The target is the DNA mismatch endonuclease Vsr from Cryptobacteroides, or possibly one domain of it. The site is a helical surface that mixes small and hydrophobic side chains with polar and charged ones. Every structure and binding effect described here comes from computation, not experiment.

Target sequence: MADRMTKEQRHKCMSHIRSKDTRPELLVRKALFAAGFRFRVNVSSLPGTPDIVLRKYNTAIFVNGCFWHGHPGCRLYTIPKSNTRFWQEKVEKNKRRDAAVALRLEARGWNVITVWECSLDSSHRQDTIASLVLQIRGNGRKARLESAERRERLAAARKEAADRRVRRSDLEEEISKIYDIPARIRRASVADGDPIPYGQDDYDDSASD

Starting minibinder, 65 residues: MSERFKRQLKAIREFLGDDGDVFVVFEDDDFLIAVSSDDRYAFVLNSDGTVRVVDVNGKLVKVLR

This is the structural model for those sequences.
């Protein structure tokens, strides 16, 4: 019977998505901000100058005009009758650049999301934003898992290196005993008893028989 | 919490199963978005009482009532 849904907070303090917002990238920014995301915009230091960058989620988002970027099968992508070859070549060049930019970002470890302007019309925008939220959250979870794995590998490597140094030091000490140990060994102020296992005496019980 | 919202949450729980959990991530006057805790589904809760189930690829999986 228990309702397993998390208690949601009904905070109507966030602005809502309005049908009158006509700029695709602004619509996406407002929706993501209202959903609690924080991000940078138009980041020129990254390939392609992504419209939205969520570093916490290792995600770069491009909001593309369907004509300019040649959205396949889209009603908003219609080559003009005048100068048709020019426009075809222009759009194909843009598409090749888009693909190269995505590959460069992915090679640096970024997750790249493309949002087409047609997916933001009034009949689709709700689903599009819902899908964006899912993708961004999933990207963030993946990044956290990868970071945790990397930390585990570094810790294991440091332990292994420390263990190797101990073994090497032990070996060097044994070799010194063979080749270069004086007949008497000077001791520090530990007066003898030997710094060795302080209280290693349980081992002489073979005399108790 | 309104009766419509309670019914929508019940439908979402039935879709996800006994262990399903969701978080509300967006709300305005016209609709509300929740996501499953495993990030596999998003739910668009409309004022007409329907819930659209959307996957990570933006595909409509189902409409709940």

The binder lays its strands and loops across the target, mainly between target residues Gln126 and Arg141, with further contact around target Ala34. Each variant is made from the best design so far, and its mutations carry forward only if it improves on that design.

What do V35Y and D38W do together? Binder Val35 rests against target Leu134 and Arg137, while loop residue Asp38 grazes target Arg141. The variant is predicted to bind far worse. The binder shifts, Tyr35 meets target Val133 and Leu134, and Trp38 makes a backbone hydrogen bond to Arg141. One or both rings may be too bulky.

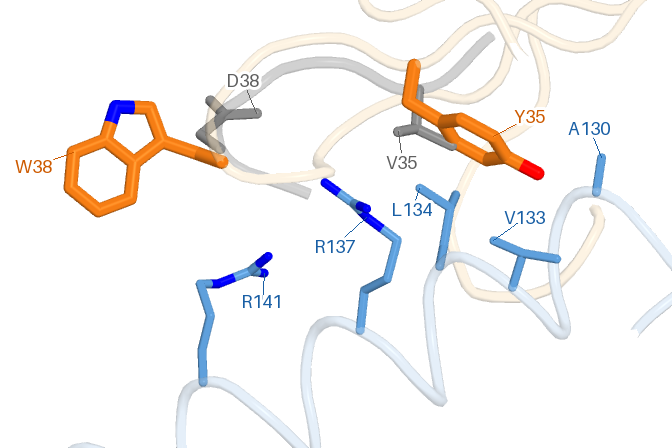
V35Y and D38W near target Val133, Leu134, Arg137 and Arg141, with old side chains gray, new ones orange and target residues blue. These views use one predicted model apiece and draw its polar contacts as dashes; the description keeps to bonds found in a majority of the models.

How about D29E with V35M? Binder Asp29 sits in a loop without a steady partner, and Val35 lies against target Leu134 and Arg137. This pair is expected to hurt badly. Met35 keeps those neighbors and adds target Val133, but the binder moves. Both replacements tried at position 35 are larger than valine, hinting that space is limited, though neither comes alone.

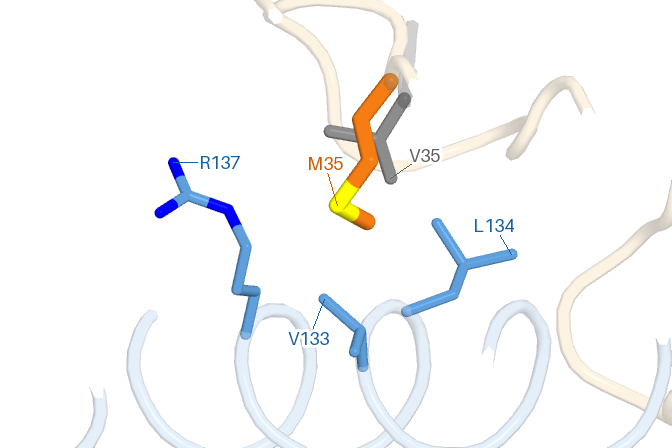
V35M beside target Val133, Leu134 and Arg137.

Does F5Q matter? Phe5, in the binder's first helix, has no lasting contact with the target. Predicted binding stays about the same. The binder shifts, but glutamine finds no partner either, so this position probably contributes little to the interface.

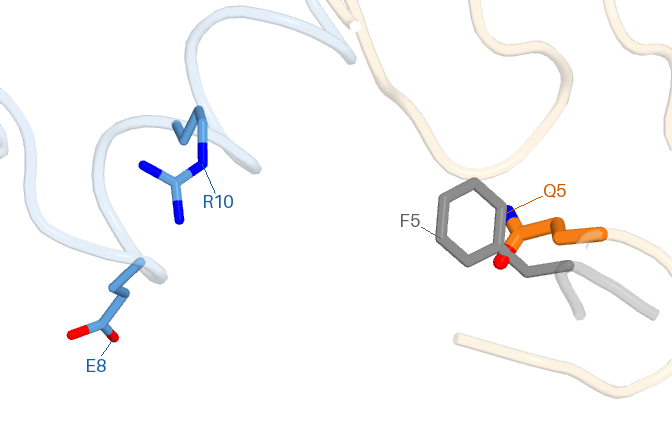
F5Q with target Glu8 and Arg10.

What happens with the loop mutations V56I and N57R? Binder Val56 makes a backbone hydrogen bond to target Ser131 and leans on Gln135, while Asn57 only brushes Ser131. The result is predicted to bind worse. In a shifted pose, Ile56 keeps these contacts and adds a backbone hydrogen bond to Gln135, and Arg57 remains peripheral. The contacts do not explain the loss.

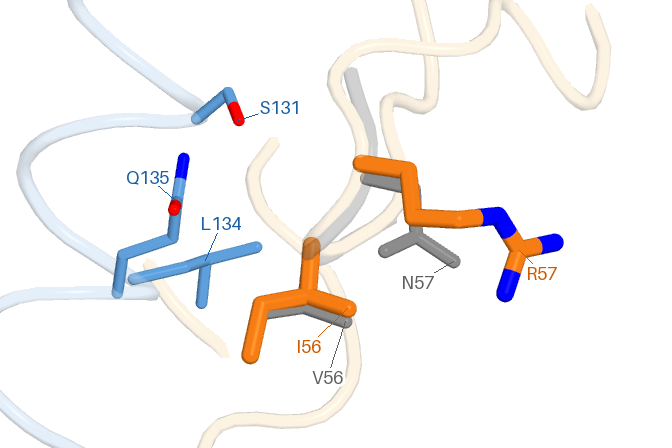
V56I and N57R near target Ser131, Leu134 and Gln135.

How do D21L and V54K fare? Binder Asp21 is a loop residue with no steady contact, and Val54, on the fourth strand, sits against target Asp127. The mutations are expected to hurt. Lys54 forms a salt bridge with Asp127, but the binder moves: its Val35 loses target Leu134, and its Val56 loses target Ser131 and Gln135. The new charge pair may come at the expense of the surrounding fit.

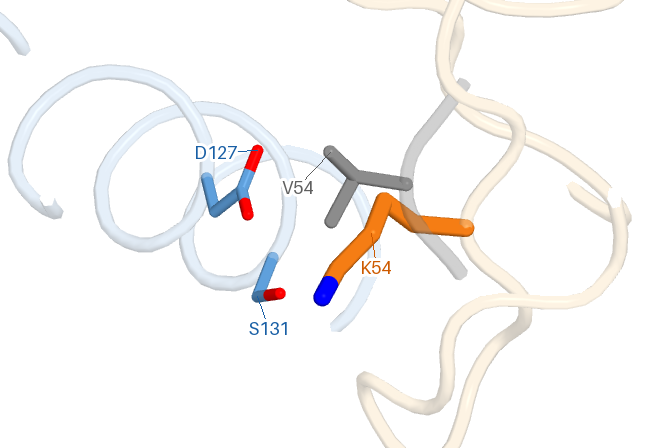
V54K beside target Asp127 and Ser131.

What does F23H change? Phe23, on the binder's first strand, just reaches target Arg137. The prediction is essentially unchanged. Histidine touches Arg137 just as lightly, suggesting that either ring serves here, although the pose shifts and binder Phe26 picks up target Ala31.

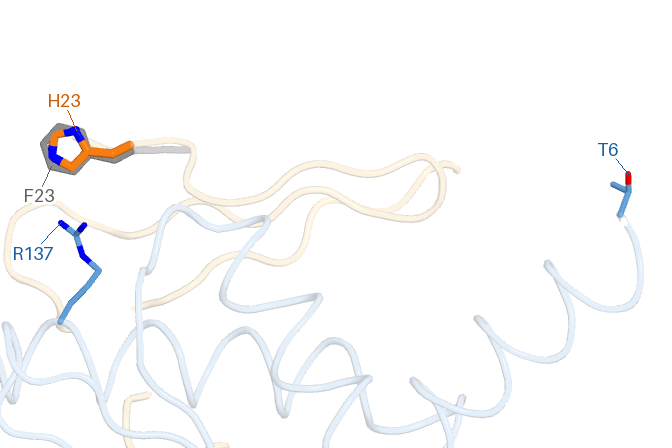
F23H with target Thr6 and Arg137.

What about D28N plus V54A? Binder Asp28 skims target Ile17, and Val54 contacts target Asp127. This variant is predicted to bind much worse, and it cannot be placed reliably on the target. Alanine may leave a gap where valine fitted, though the charge removed at position 28 could also matter.

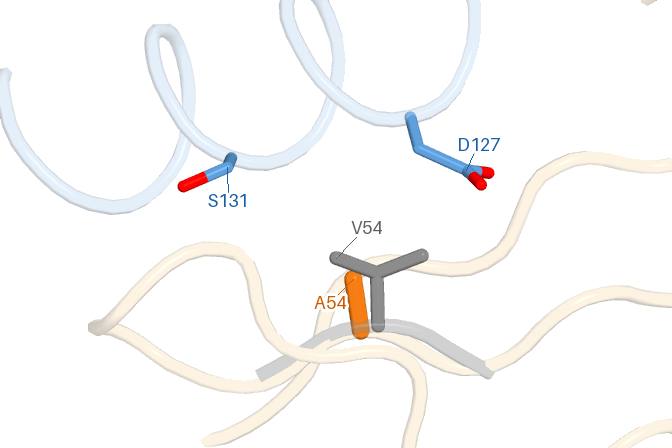
V54A near target Asp127 and Ser131.

Where do R13K and I33E lead? Binder Arg13 is a helix residue without steady target contact, whereas Ile33, on the second strand, nestles against target Ile129 and Ala130. The pair is expected to hurt severely, and no dependable bound arrangement emerges. The likelier cause is glutamate, since burying a charge against nonpolar side chains is costly.

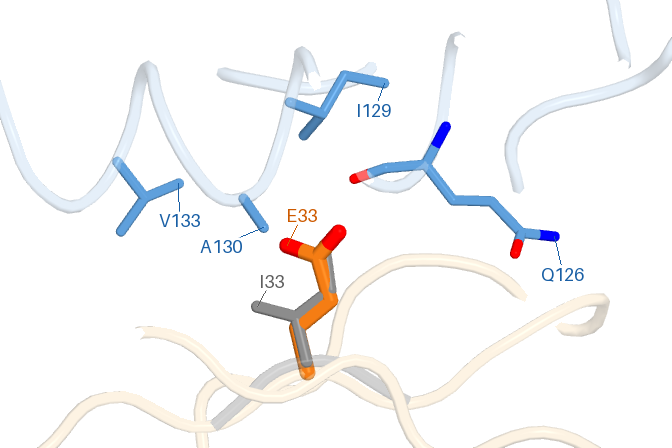
I33E, laid onto the earlier design's pose, with target Gln126, Ile129, Ala130 and Val133.

What is the effect of D39Y? The binder's loop residue Asp39 forms salt bridges with target Arg137 and Arg141. Binding is predicted to be worse. Tyr39 lies against both arginines and target Gly138 without pairing charges, and as the binder shifts, its Val35 loses Arg137 and its Val56 trades packing against target Gln135 for a backbone hydrogen bond. The ring's bulk may matter more than the missing charge.

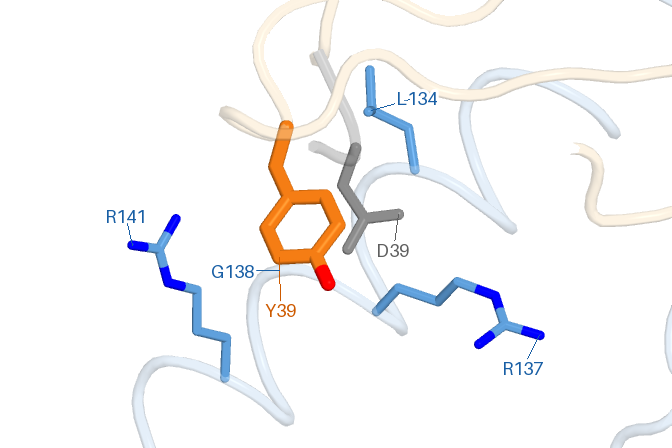
D39Y among target Leu134, Arg137, Gly138 and Arg141.

How do V25A and N46Q compare? Binder Val25, on the first strand, touches target Val133, while Asn46, on the third, has no regular partner. This variant is predicted to bind better and becomes the best design so far. Ala25 sits lightly near target Ala34, Ala35 and Val133, and Gln46 hydrogen-bonds to target Gln126. The binder resettles, bringing its Phe23 against target Arg137 and its Phe26 against target Ala31. A smaller residue 25 may let the strand seat better, but the two mutations cannot be separated.

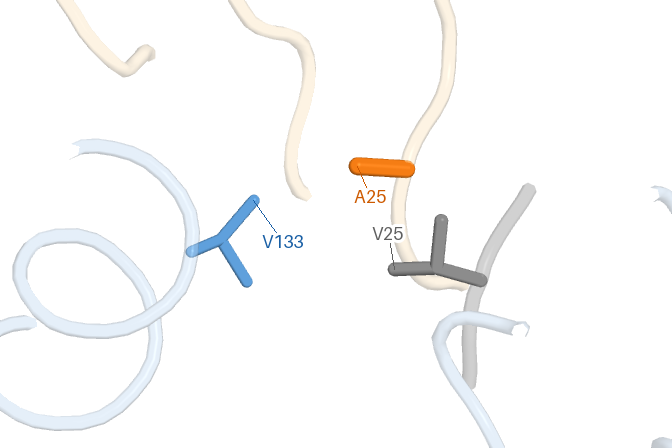
V25A beside target Val133.

Does R40K make a difference? Arg40, in a binder loop, has only glancing contact with target Leu134. The swap is expected to neither help nor hurt. Lysine keeps the positive charge and the same faint contact, which probably explains why.

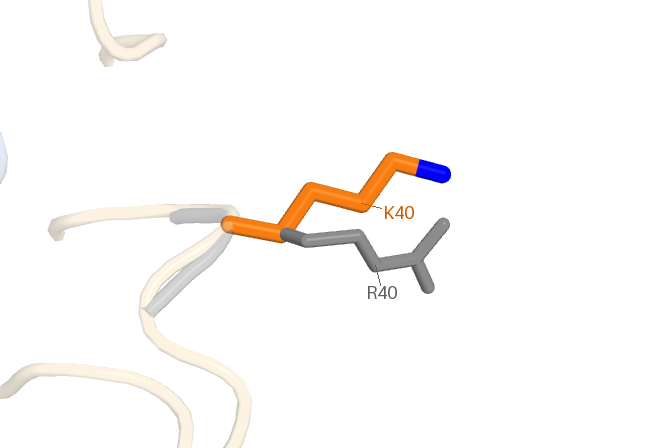
R40K, with no target residue close enough to be drawn.

What comes of G58N? Gly58, another binder loop residue, makes a backbone hydrogen bond to target Ser131. The mutation is expected to help, and it is carried forward. Asn58 keeps that bond, rests against target Thr128 and Ser131, and hydrogen-bonds to Thr128, while binder Asp55 gains a backbone bond to Ser131. An amide seems well matched to this hydroxyl-bearing patch, where glycine has no side chain to offer.

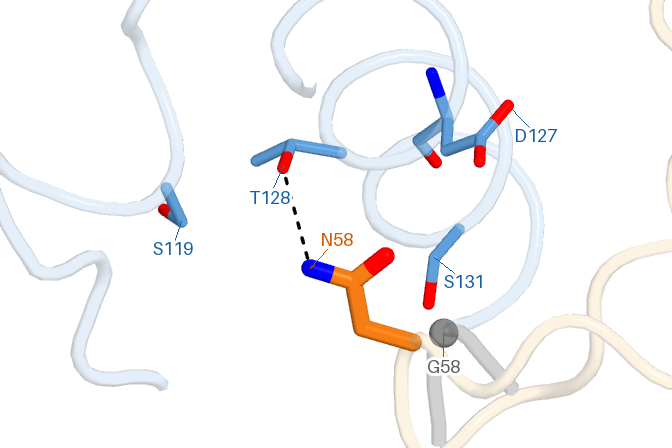
G58N with target Ser119, Asp127, Thr128 and Ser131.

And Y41F with Q46R? On the binder's third strand, Tyr41 grazes target Leu134 and Gln46 hydrogen-bonds to target Gln126. The variant is predicted to bind about as well as the best design so far. Phe41 still grazes Leu134, and Arg46 loses the hydrogen bond, suggesting that this bond is dispensable.

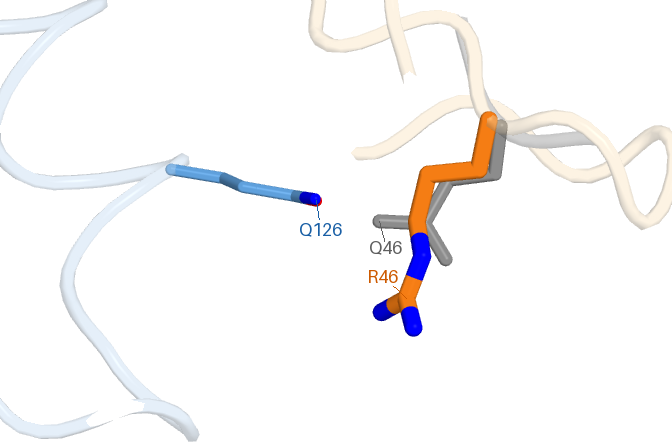
Q46R beside target Gln126.

What follows from A42S and N57H? Binder Ala42 fits against target Ala130 and Leu134, and Asn57 lightly touches target Ser131. Predicted binding holds level. Ser42 stays against Ala130 and hydrogen-bonds to its backbone but loses Leu134, while His57 remains marginal. Serine is probably small enough to trade one contact for another.

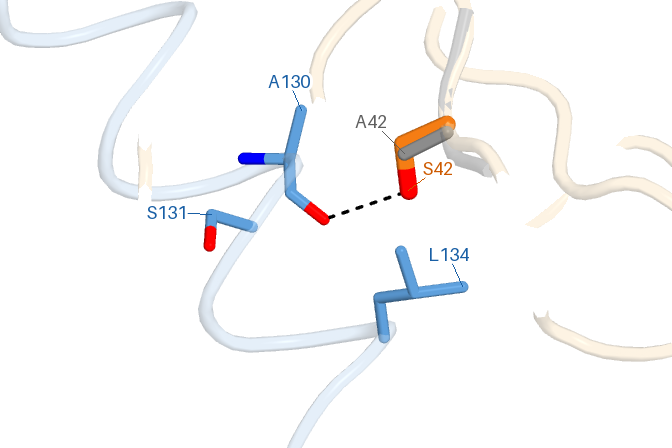
A42S near target Ala130, Ser131 and Leu134.

What if the mutations are Y41I and A42V? Binder Tyr41 is at the fringe of target Leu134, and Ala42 directly faces target Ala130 and Leu134. Far worse binding is predicted, with no trustworthy placement of the binder. Branched valine may crowd a space that accepts alanine or serine, although losing the ring at position 41 could contribute.

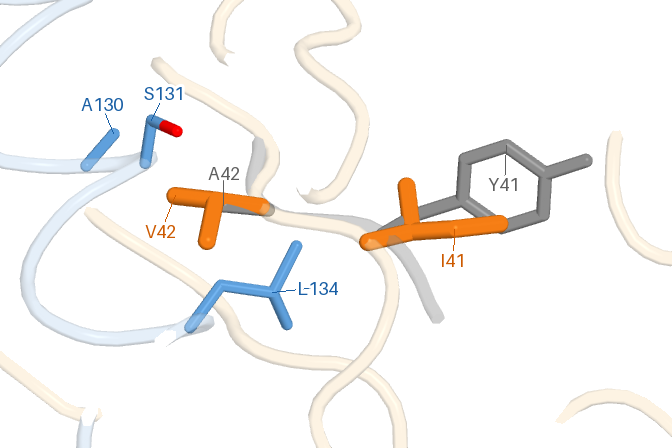
A42V and Y41I, laid onto the earlier design's pose, with target Ala130, Ser131 and Leu134.

How does F31Q with V54R turn out? Binder Phe31, on the second strand, lies against target Gln126, and Val54 now contacts target Asp127 and Ser131. These mutations are expected to hurt greatly, and the bound position becomes uncertain. Both replace nonpolar packing with flexible polar side chains. Every variant that changes Val54 has fared worse, which points to valine's shape without isolating it.

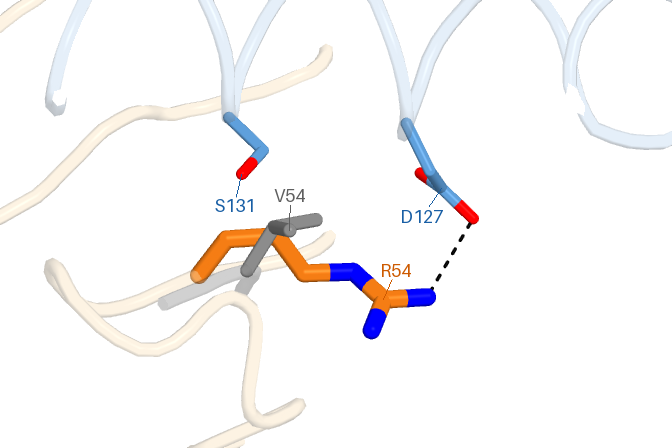
V54R near target Asp127 and Ser131.

What do F26I and D39G bring? Binder Phe26 now covers target Ala34 and Ala35, and Asp39 forms salt bridges with target Arg137 and Arg141. The variant is predicted to bind better, so both mutations stay. Ile26 spans target Ala31, Ala34 and Ala35, while Gly39 gives up the salt bridges. Binder Asp30 gains a salt bridge to target Lys30 and a backbone hydrogen bond to target Gln126, and binder Phe31 reaches Ala31. Meanwhile, binder Gln46 loses its hydrogen bond and Asn58 its packing against target Thr128. Isoleucine may suit the alanine patch better, or glycine may free the loop, and neither can be credited alone.

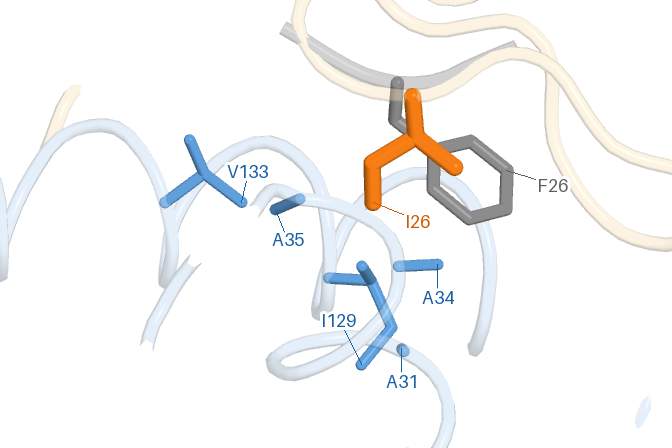
F26I with target Ala31, Ala34, Ala35, Ile129 and Val133.

The best design overall carries V25A, F26I, D39G, N46Q and G58N. It is predicted to bind far better than the start, with a confidently modelled interface.

Final sequence: MSERFKRQLKAIREFLGDDGDVFVAIEDDDFLIAVSSDGRYAFVLQSDGTVRVVDVNNKLVKVLR

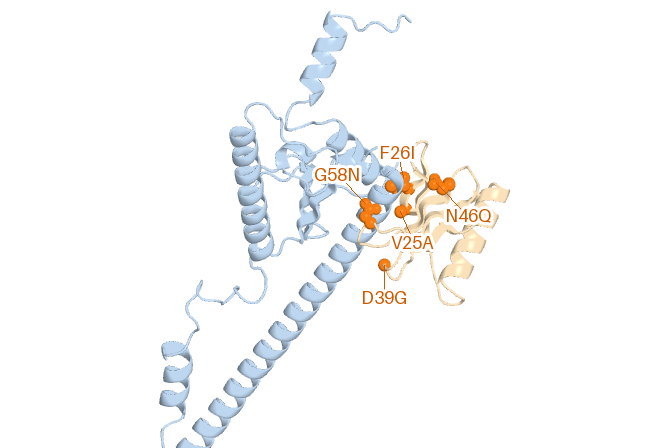
The whole final complex, with the target pale blue, the binder pale orange and side chains that differ from the start as orange spheres.

Against this target, the predictions favor a closely fitting nonpolar face. Binder Ile26 covers target Ala31, Ala34 and Ala35, and binder Phe31 spans target Ala31, Arg125, Gln126 and Ile129. The binder's Ile33, Val35, Ala42, Val44 and Val54 follow the target helix from Gln126 to Leu134. Small residues appear to suit binder positions 25, 39 and 42.

Around that face, the predictions favor well-placed polar partners: binder Asp30 and Arg52 opposite target Lys30 and Asp127, loop backbone bonds to target Ser131, and binder Asn58 reaching target Thr128, the one gain traced to a single mutation. They disfavor a large ring at binder position 39 and, on the evidence of paired mutations, extra bulk at 35 or 42, a charge at 33, and replacing Val54, even when that adds a salt bridge.